A lone phenylalanine stands out at this site: it is the only aromatic residue on the helical part of a surface made mostly of alanines, valines and other small or greasy side chains. Around the helices run loops that add a tyrosine, a histidine and a proline. The surface belongs to a DUF3846 domain-containing protein from Micromonospora, and the binder set against it is a 73-residue minibinder.

Target sequence: MSGYVVVDVDGTLTHHPATPTSDLIREAVGNWWAMVHLPSGLMGWVDDDGHIKALDYNVVGSVLLMALGAGHMPYAGPVVITGWHPAVEIVELDADREHVVKAVHARVCAALACSAGGDEFADAVRETAALVRSAPRPTITVAVPGGEPS

Starting binder: MSEEEKEEKRKKLKKLRQLLEAVVFLIELYREMLESGSLSGEEREEVAEAYEAALRMYGKILRMIQKIEKELQ

Structure prediction before any mutation:
Amino acid sequence: MSGYVVVDVDGTLTHHPATPTSDLIREAVGNWWAMVHLPSGLMGWVDDDGHIKALDYNVVGSVLLMALGAGHMPYAGPVVITGWHPAVEIVELDADREHVVKAVHARVCAALACSAGGDEFADAVRETAALVRSAPRPTITVAVPGGEPS
Amino acid sequence: MSEEEKEEKRKKLKKLRQLLEAVVFLIELYREMLESGSLSGEEREEVAEAYEAALRMYGKILRMIQKIEKELQ
């Protein structure tokens, strides 16, 4: 279970089992890519000229990126999500991160298919909050002088 | 305004309404996280900033919708 995911402009998520590379990401976004920084060992990738292609916004992809911790802006075109490691850079999604990405994507799709005031929307919100709070963290030990947590 | 121009604006309006609901999802997500009480001080500040950014996005999208609605009337 390795590779990367692509969320097309219509919101459809496709898993690609190939090892992600800069060239594969460029092919998936259809142009020069821009990095969308994410926490928790993830990285997003979008068309660097996405704002110029006005109103080809990827609604599902944008919410997915922002729910995963991305900057708050509408993203356009296909959205790619890979793993990220500071020493190696682009890496495959491991099984746990792939699960979180797919699970949040499913909740976003469910929420956008129903009324914002309804129970299904509220369930999607709560389940997403649990997923992003419980996502595997890199080996992070809060190391402050005196060992006090923030 | 031609019927083709009106249909283009209606398609844009549909996309913007989808974006607005997407932003509502984020607003509610951040509210849920902030109310949970489990965030660290730094995490809480980051989510609070995201919440405010999402509120600003909501307002901007709403104004874009209202502008197009007036153009179609």
């Amino acid at each position: 279970m390795s590779g990367y995911v692509v969320v097309d402009v219509d919101g459809t998520l496709t898993h690609h089992p190939a090892t992600p590379t800069s060239d594969l990401i460029r092919e998936a976004v259809g142009n020069w890519w821009a990095m969308v920084h994410l926490p928790s060992g993830l990285m997003g990738w979008v068309d660097d000229d996405g704002h110029i292609k006005a109103l080809d916004y990827n609604v599902v992809g944008s919410v997915l990126l922002m729910a995963l911790g991305a900057g708050h802006m509408p993203y356009a075109g296909p959205v790619v999500i890979t793993g990220w490691h500071p020493a190696v850079e682009i890496v495959e999604l491991d099984a746990d991160r792939e699960h979180v990405v797919k699970a949040v994507h499913a909740r976003v799709c469910a929420a956008l298919a129903c009324s914002a005031g309804g129970d299904e929307f509220a369930d999607a919100v709560r389940e997403t909050a649990a997923l992003v709070r419980s996502a595997p963290r890199p080996t992070i030990t809060v190391a402050v002088p005196g060992g006090e947590p923030s | 305004m031609s019927e083709e121009e009106k249909e283009e604006k209606r398609k844009k309006l549909k996309k913007l309404r989808q974006l607005l609901e997407a932003v509502v999802f984020l607003i509610e997500l951040y509210r849920e996280m902030l109310e949970s009480g489990s965030l660290s001080g730094e995490e809480r500040e980051e989510v609070a900033e995201a919440y405010e950014a999402a509120l600003r996005m909501y307002g901007k999208i709403l104004r874009m919708i209202q502008k197009i609605e007036k153009e179609l009337q």

The phenylalanine is the target's F121. The binder faces the site with two helices, helix 1 and helix 2, joined by a loop. Every structure and every binding effect described here is a computed estimate, and only experiments could confirm it. Each mutant below is compared with the reference, meaning the best design so far; at the outset that is the starting binder.

## K12L+L39Q

Two replacements arrive together. On helix 1, K12 rests its long side chain against the target's L55. In the loop between the helices, L39 lies against the target's R133. Would one anticipate that the mutant binds the target less well than the reference?

No; comparable binding is predicted, and the reference stays as it is. L12 keeps only a faint contact with the target's A54 and L55, while Q39 has no lasting contact at all. Both original contacts weaken at little predicted cost, which suggests that these edge positions contribute little, though a small gain at one could hide a small loss at the other.

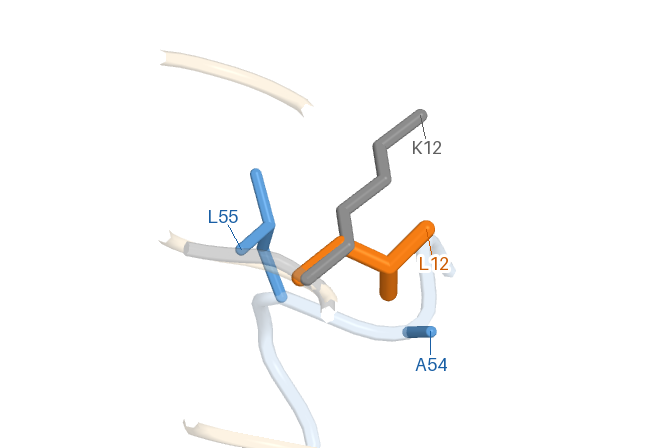
Close-up of K12L, with the old side chain in gray, the new one in orange and the target's A54 and L55 in blue. In every panel, a dashed line is a polar contact in that particular model; the text goes by what most predictions agree on, which may be fewer bonds.

## E21K

E21 sits on helix 1, where its side chain lies against the target's L112. The replacement swaps a negative charge for a positive one on a longer side chain. How does binding shift, if at all, with this mutant?

It shifts upward, by a plain margin in the prediction. K21 still lies against L112, and its side chain now also hydrogen-bonds to the target's backbone at L112 and C114. Elsewhere, the binder's S36 gains a hydrogen bond to the target's R133. The likely reason is that lysine's long, charged side chain can reach backbone groups and bond with them while its carbon chain stays against the leucine. E21K is carried forward, so the reference now has K21.

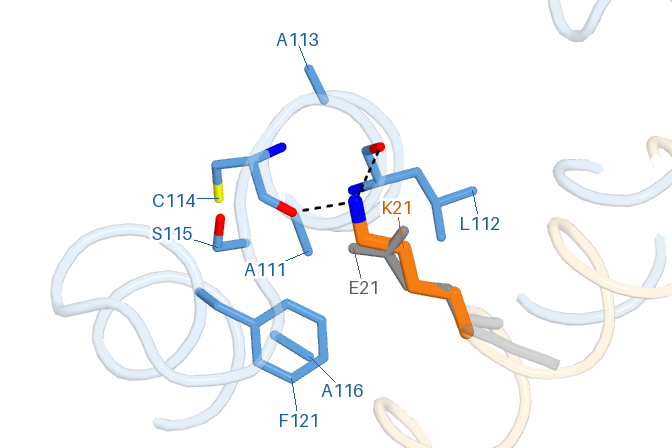
Close-up of E21K, with the target's A111, L112, A113, C114, S115, A116 and F121.

## S36K

S36 lies near the end of helix 1 and, in the reference, hydrogen-bonds to the target's R133. The replacement is a longer, positively charged side chain. What is the verdict on S36K: a help, a hindrance, or neither?

A hindrance, according to the prediction, which puts the mutant plainly below the reference. K36 loses the hydrogen bond and retains only a slight contact with R133. Lysine and arginine both carry positive charge, so repulsion between them probably counts against this replacement. The reference keeps S36.

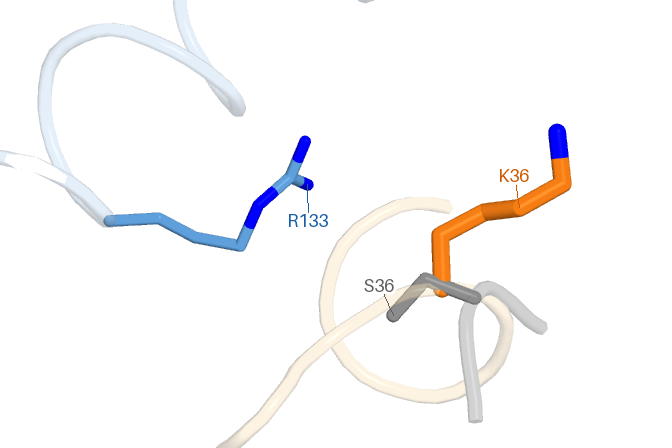
Close-up of S36K, with the target's R133.

## K11E+L19N

Both replacements are on helix 1. K11 makes only a marginal contact with the target's L55. L19 is more involved, lying against the target's Y57 and P74. Would one anticipate weaker binding from this mutant than from the reference?

Yes, much weaker binding is predicted. E11 finds no lasting partner. N19 bonds through its side chain to the backbone of the target's A54 and touches Y57 and V59, but it loses P74. Nearby, the binder's K15 gives up its hydrogen bond to the backbone of Y57. A polar asparagine may be a poor substitute for leucine on this largely greasy patch, even with a new hydrogen bond. Because the replacements come as a pair, the loss cannot be assigned to either one. The reference is unchanged.

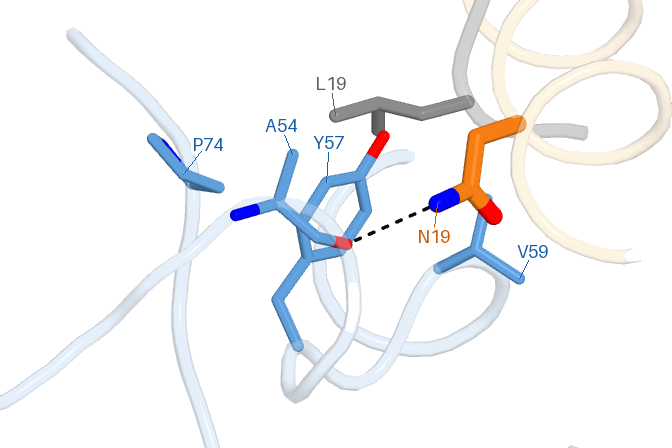
Close-up of L19N, with the target's A54, Y57, V59 and P74.

## Q18M+A50Q

Q18, on helix 1, lies against the target's V59. A50, on helix 2, only grazes the target's H72. One replacement makes a side chain greasier; the other makes one longer and polar. How does predicted binding shift, if at all?

It doesn't shift appreciably, so the reference stays. M18 touches the target's L112 as well as V59, and the side chain of Q50 hydrogen-bonds to the target's backbone at M66 and A70. Against that, the binder's Y30 loses its hydrogen bond to H72, and L26 moves off A67 and onto M73. The new contacts may simply be offset by the lost ones.

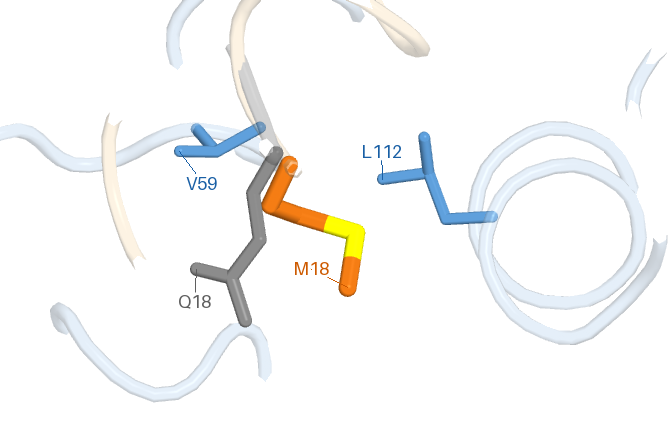
Close-up of Q18M, with the target's V59 and L112.

## F25I

F25 is near the middle of helix 1. Its ring is surrounded by the target's V63, V108, A111, F121, A124, V125 and T128. Isoleucine is also greasy, but smaller and not aromatic. What is the verdict: a help, a hindrance, or neither?

A hindrance, and a large one in the prediction. I25 reaches only A111 and F121. The binder's E28 also loses V125, and its L29 loses A67 and T128. The likely explanation is size: isoleucine is too small to fill the space that the phenylalanine ring occupies among these side chains. The reference keeps F25.

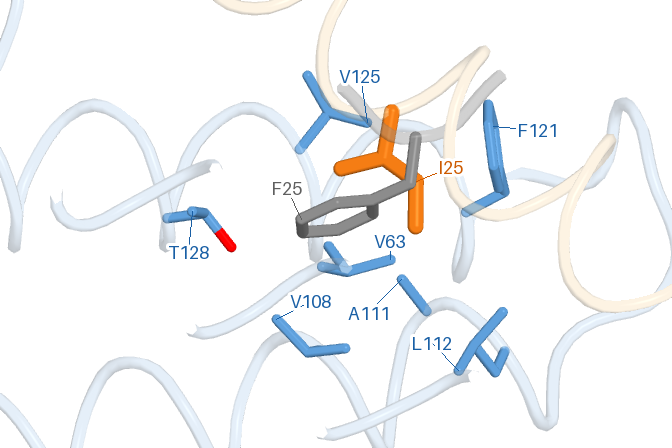
Close-up of F25I, with the target's V63, V108, A111, L112, F121, V125 and T128.

## A54P

A54 is inside helix 2, where it has only a slight contact with the target's H72. Proline is not much larger than alanine, but its ring closes onto the backbone. Would one anticipate that this mutant binds less well than the reference?

Yes, plainly weaker binding is predicted. P54 makes only a slight contact with the target's M66. The bigger change is at a distance: the binder's Y30 loses both its hydrogen bond to H72 and its packing there. Proline fits poorly inside a helix, so a disturbed helix 2 is a more plausible cause than the loss of alanine's own small contact. The reference keeps A54.

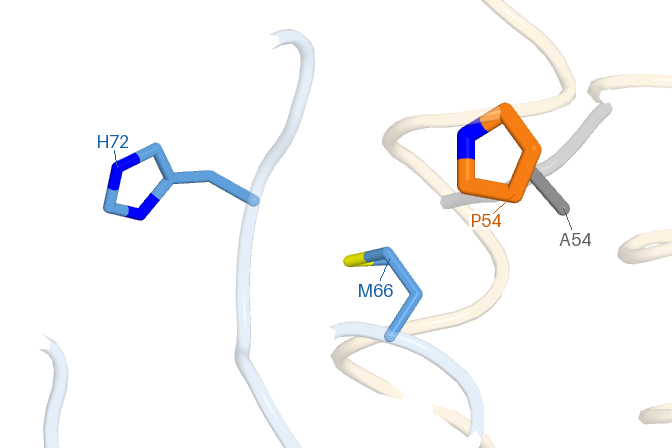
Close-up of A54P, with the target's M66 and H72.

## K21N+L29P

Both replacements fall on helix 1. K21 hydrogen-bonds to the target's backbone at L112 and C114 and lies against L112. L29 lies against the target's A67, T128 and A129. How does binding shift with this mutant, if at all?

It shifts downward, and far, in the prediction. Neither N21 nor P29 keeps a lasting contact, and the binder is modelled in a different position on the target. Proline in the middle of a helix may well disrupt it, but asparagine is also shorter than lysine and uncharged, so the pair does not show which replacement does more harm. The reference is unchanged.

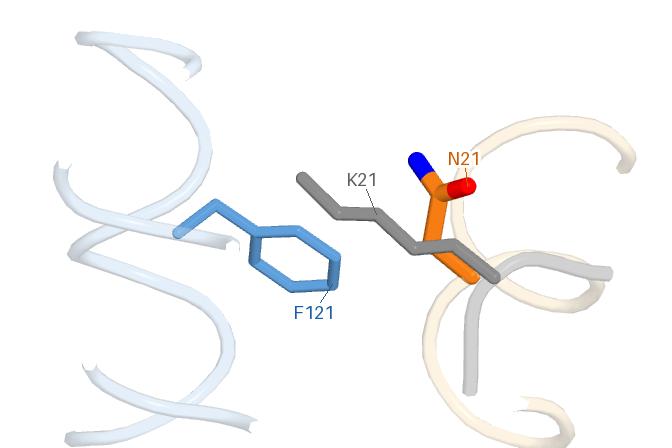
Close-up of K21N, with the old binder laid onto the new placement and the target's F121 shown.

## A22V

A22 is on helix 1, against the target's V63. Valine is greasier and somewhat bulkier, and the target around it is greasy too. What is the verdict on A22V: a help, a hindrance, or neither?

A hindrance, again a large one by prediction. V22 actually gains a contact, touching V59 as well as V63. Yet the binder's Y30 loses the target's H72 entirely, and L26 trades A67 for M73. Perhaps the extra bulk leaves too little room here and unsettles neighbouring contacts. The reference keeps A22.

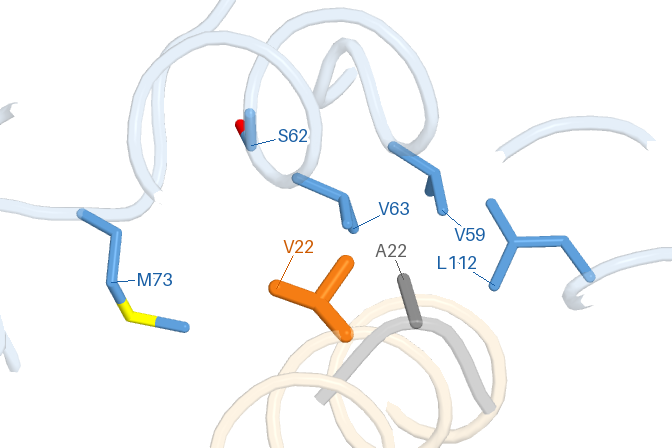
Close-up of A22V, with the target's V59, S62, V63, M73 and L112.

## E32P+A54F

E32, on helix 1, lies against the target's R126 and A129. A54, on helix 2, has its slight contact with H72. Would one anticipate weaker binding from this mutant than from the reference?

Yes, far weaker binding is predicted. F54 does find the target's M66 and M73, but P32 touches nothing lastingly and the binder shifts on the target. Y30 loses H72, and S36 loses its hydrogen bond to R133. A proline within helix 1 is a likely source of trouble, although the large phenylalanine may contribute, and the pair cannot separate them. The reference stands.

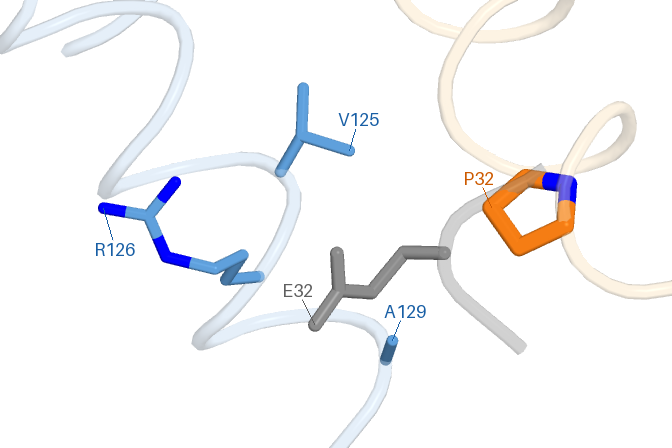
Close-up of E32P, with the target's V125, R126 and A129.

## S38D

S38 is in the loop, hydrogen-bonded to the target's R133. Aspartate brings a negative charge close to that positive arginine. How does binding shift, if at all?

It doesn't shift noticeably in the prediction, and the reference keeps S38. D38 has no lasting contact with the target, so the expected attraction does not appear in the model. That the lost hydrogen bond costs so little suggests it contributes little at this loop position.

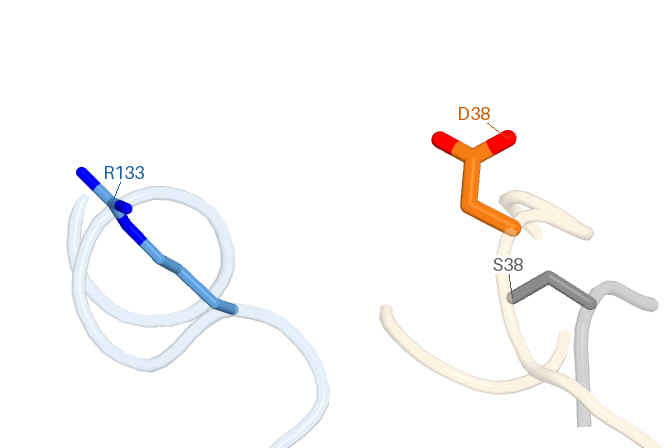
Close-up of S38D, with the target's R133.

## M33E

M33 lies towards the end of helix 1, against the target's A129, V132 and R133. Glutamate replaces its greasy side chain with a charged one. What is the verdict: a help, a hindrance, or neither?

A hindrance, by a plain predicted margin. E33 makes only slight contact with A129 and V132 and forms no salt bridge with R133, while S36 loses its hydrogen bond to that arginine. A charged group is probably less at home than methionine beside alanine and valine. The reference keeps M33.

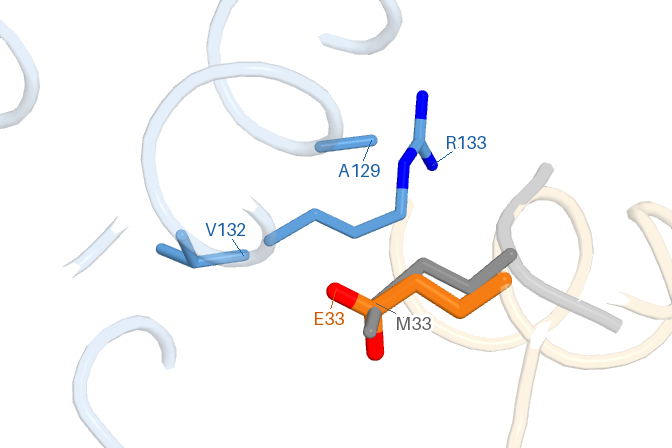
Close-up of M33E, with the target's A129, V132 and R133.

## K21R+Y30W

K21 has its side-chain hydrogen bonds to the backbone of L112 and C114. Y30, also on helix 1, hydrogen-bonds to the target's H72 and to the backbone of M66, and packs against H72. Both replacements keep the general character of the old residue. Would one anticipate weaker binding than the reference gives?

Yes, much weaker binding is predicted. R21 keeps the bond to L112 but not the one to C114. W30 touches M66 and loses H72, and the binder's A53 and M57 lose H72 as well. Tryptophan is bulkier than tyrosine and lacks its hydroxyl, which may explain the emptier histidine region, but the pair leaves each replacement's share unknown. The reference is unchanged.

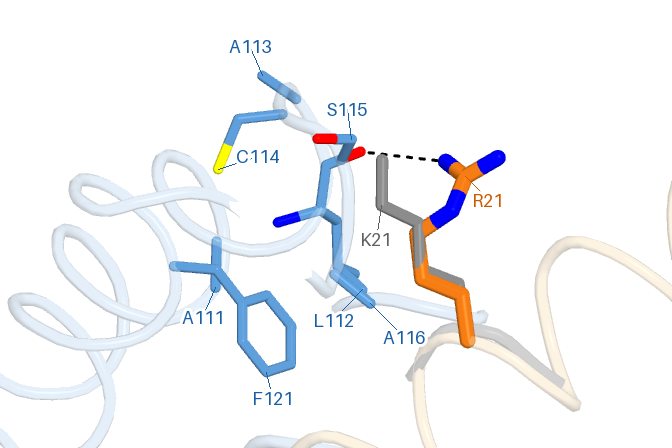
Close-up of K21R, with the target's A111, L112, A113, C114, S115, A116 and F121.

## S36D

S36 again, with its hydrogen bond to the target's R133. This time the replacement is negatively charged. How does binding shift, if at all?

It doesn't shift appreciably in the prediction, so S36 stays in the reference. D36 forms a salt bridge with R133. Opposite charges suit each other, but the new pairing seems to do no more than make up for the hydrogen bond it replaces.

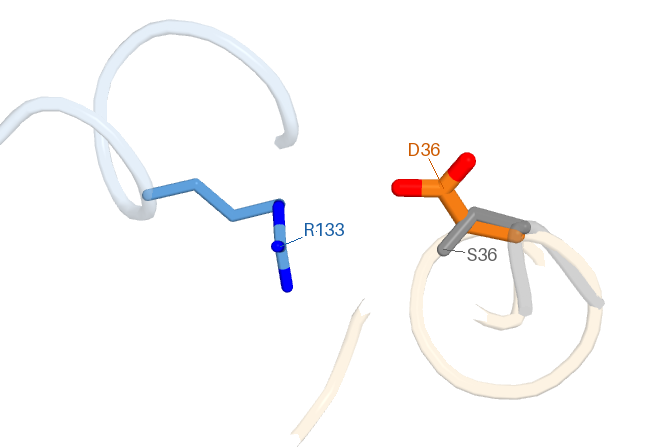
Close-up of S36D, with the target's R133.

## A22G+A53S

A22, on helix 1, lies against the target's V63. A53, on helix 2, lies against H72. One replacement removes a small side chain; the other adds a hydroxyl. What is the verdict: a help, a hindrance, or neither?

A help, by a plain predicted margin. G22 makes only slight contact with V63 and L112. S53 still lies against H72 and now hydrogen-bonds to it. The binder's L16 gains Y57, while Y30 loses its bond to the backbone of M66. Serine's hydroxyl offers a polar partner that alanine lacks, a plausible contribution, but the pair does not reveal how the benefit divides. Both replacements are carried forward, so the reference now has K21, G22 and S53.

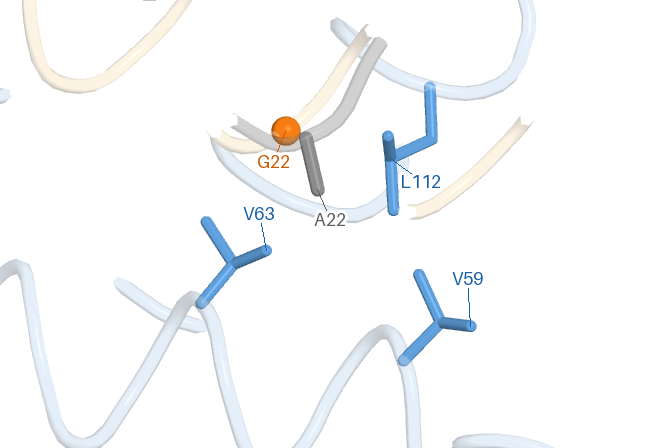
Close-up of A22G, with the target's V59, V63 and L112.

## E32Q

E32 lies against the target's R126 and A129. Glutamine is nearly the same size but has no charge. Would one anticipate weaker binding than the reference gives?

No, comparable binding is predicted, and E32 stays. Q32 keeps R126 and loses A129. The negative charge seems to matter little here, which fits the absence of a modelled salt bridge between E32 and R126.

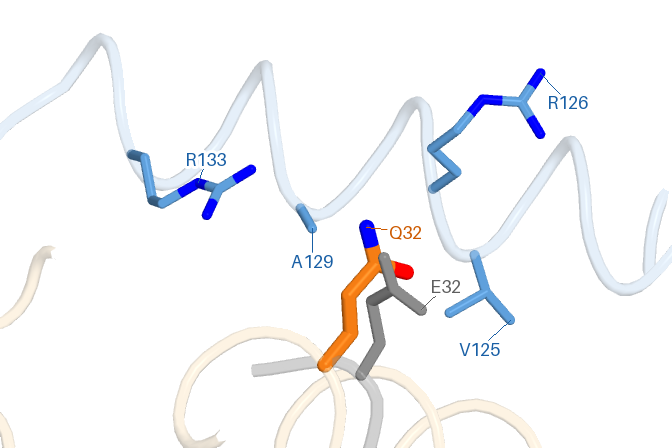
Close-up of E32Q, with the target's V125, R126, A129 and R133.

## What this target wants from a binder

The best design is therefore the starting binder with E21K, A22G and A53S, and it is predicted to bind far better than the start.

Final binder: MSEEEKEEKRKKLKKLRQLLKGVVFLIELYREMLESGSLSGEEREEVAEAYESALRMYGKILRMIQKIEKELQ

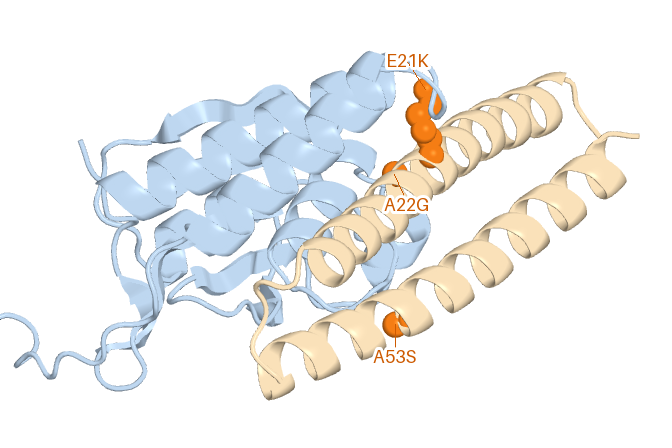
The whole final complex, with the target in pale blue, the binder in pale orange and the side chains that differ from the start as orange spheres.

The predictions favor a helix 1 with a greasy face and a few well-placed polar groups. At position 25, a large aromatic side chain suits the pocket around the target's F121; the smaller isoleucine does not. L26 and L29 extend the greasy contact over M66, A67, T128 and A129, and methionine at 33 is favored over glutamate. Leucine at 19 looks worth keeping, though its replacement is tried only alongside another.

Position 21 favors a lysine that can hydrogen-bond to the backbone at L112 and C114. Position 22 favors a small residue: valine is predicted to hurt badly, while glycine appears in a favorable pair. Around H72, Y30 and S53 supply polar and packing contacts, but each is tested only in a pair, so their separate value remains uncertain.

Near R133, the predictions disfavor a positive charge at position 36, while serine and aspartate do about equally well there. Proline is best kept out of the helices: it hurts by itself at position 54, and the pairs containing it at 29 and 32 fare far worse.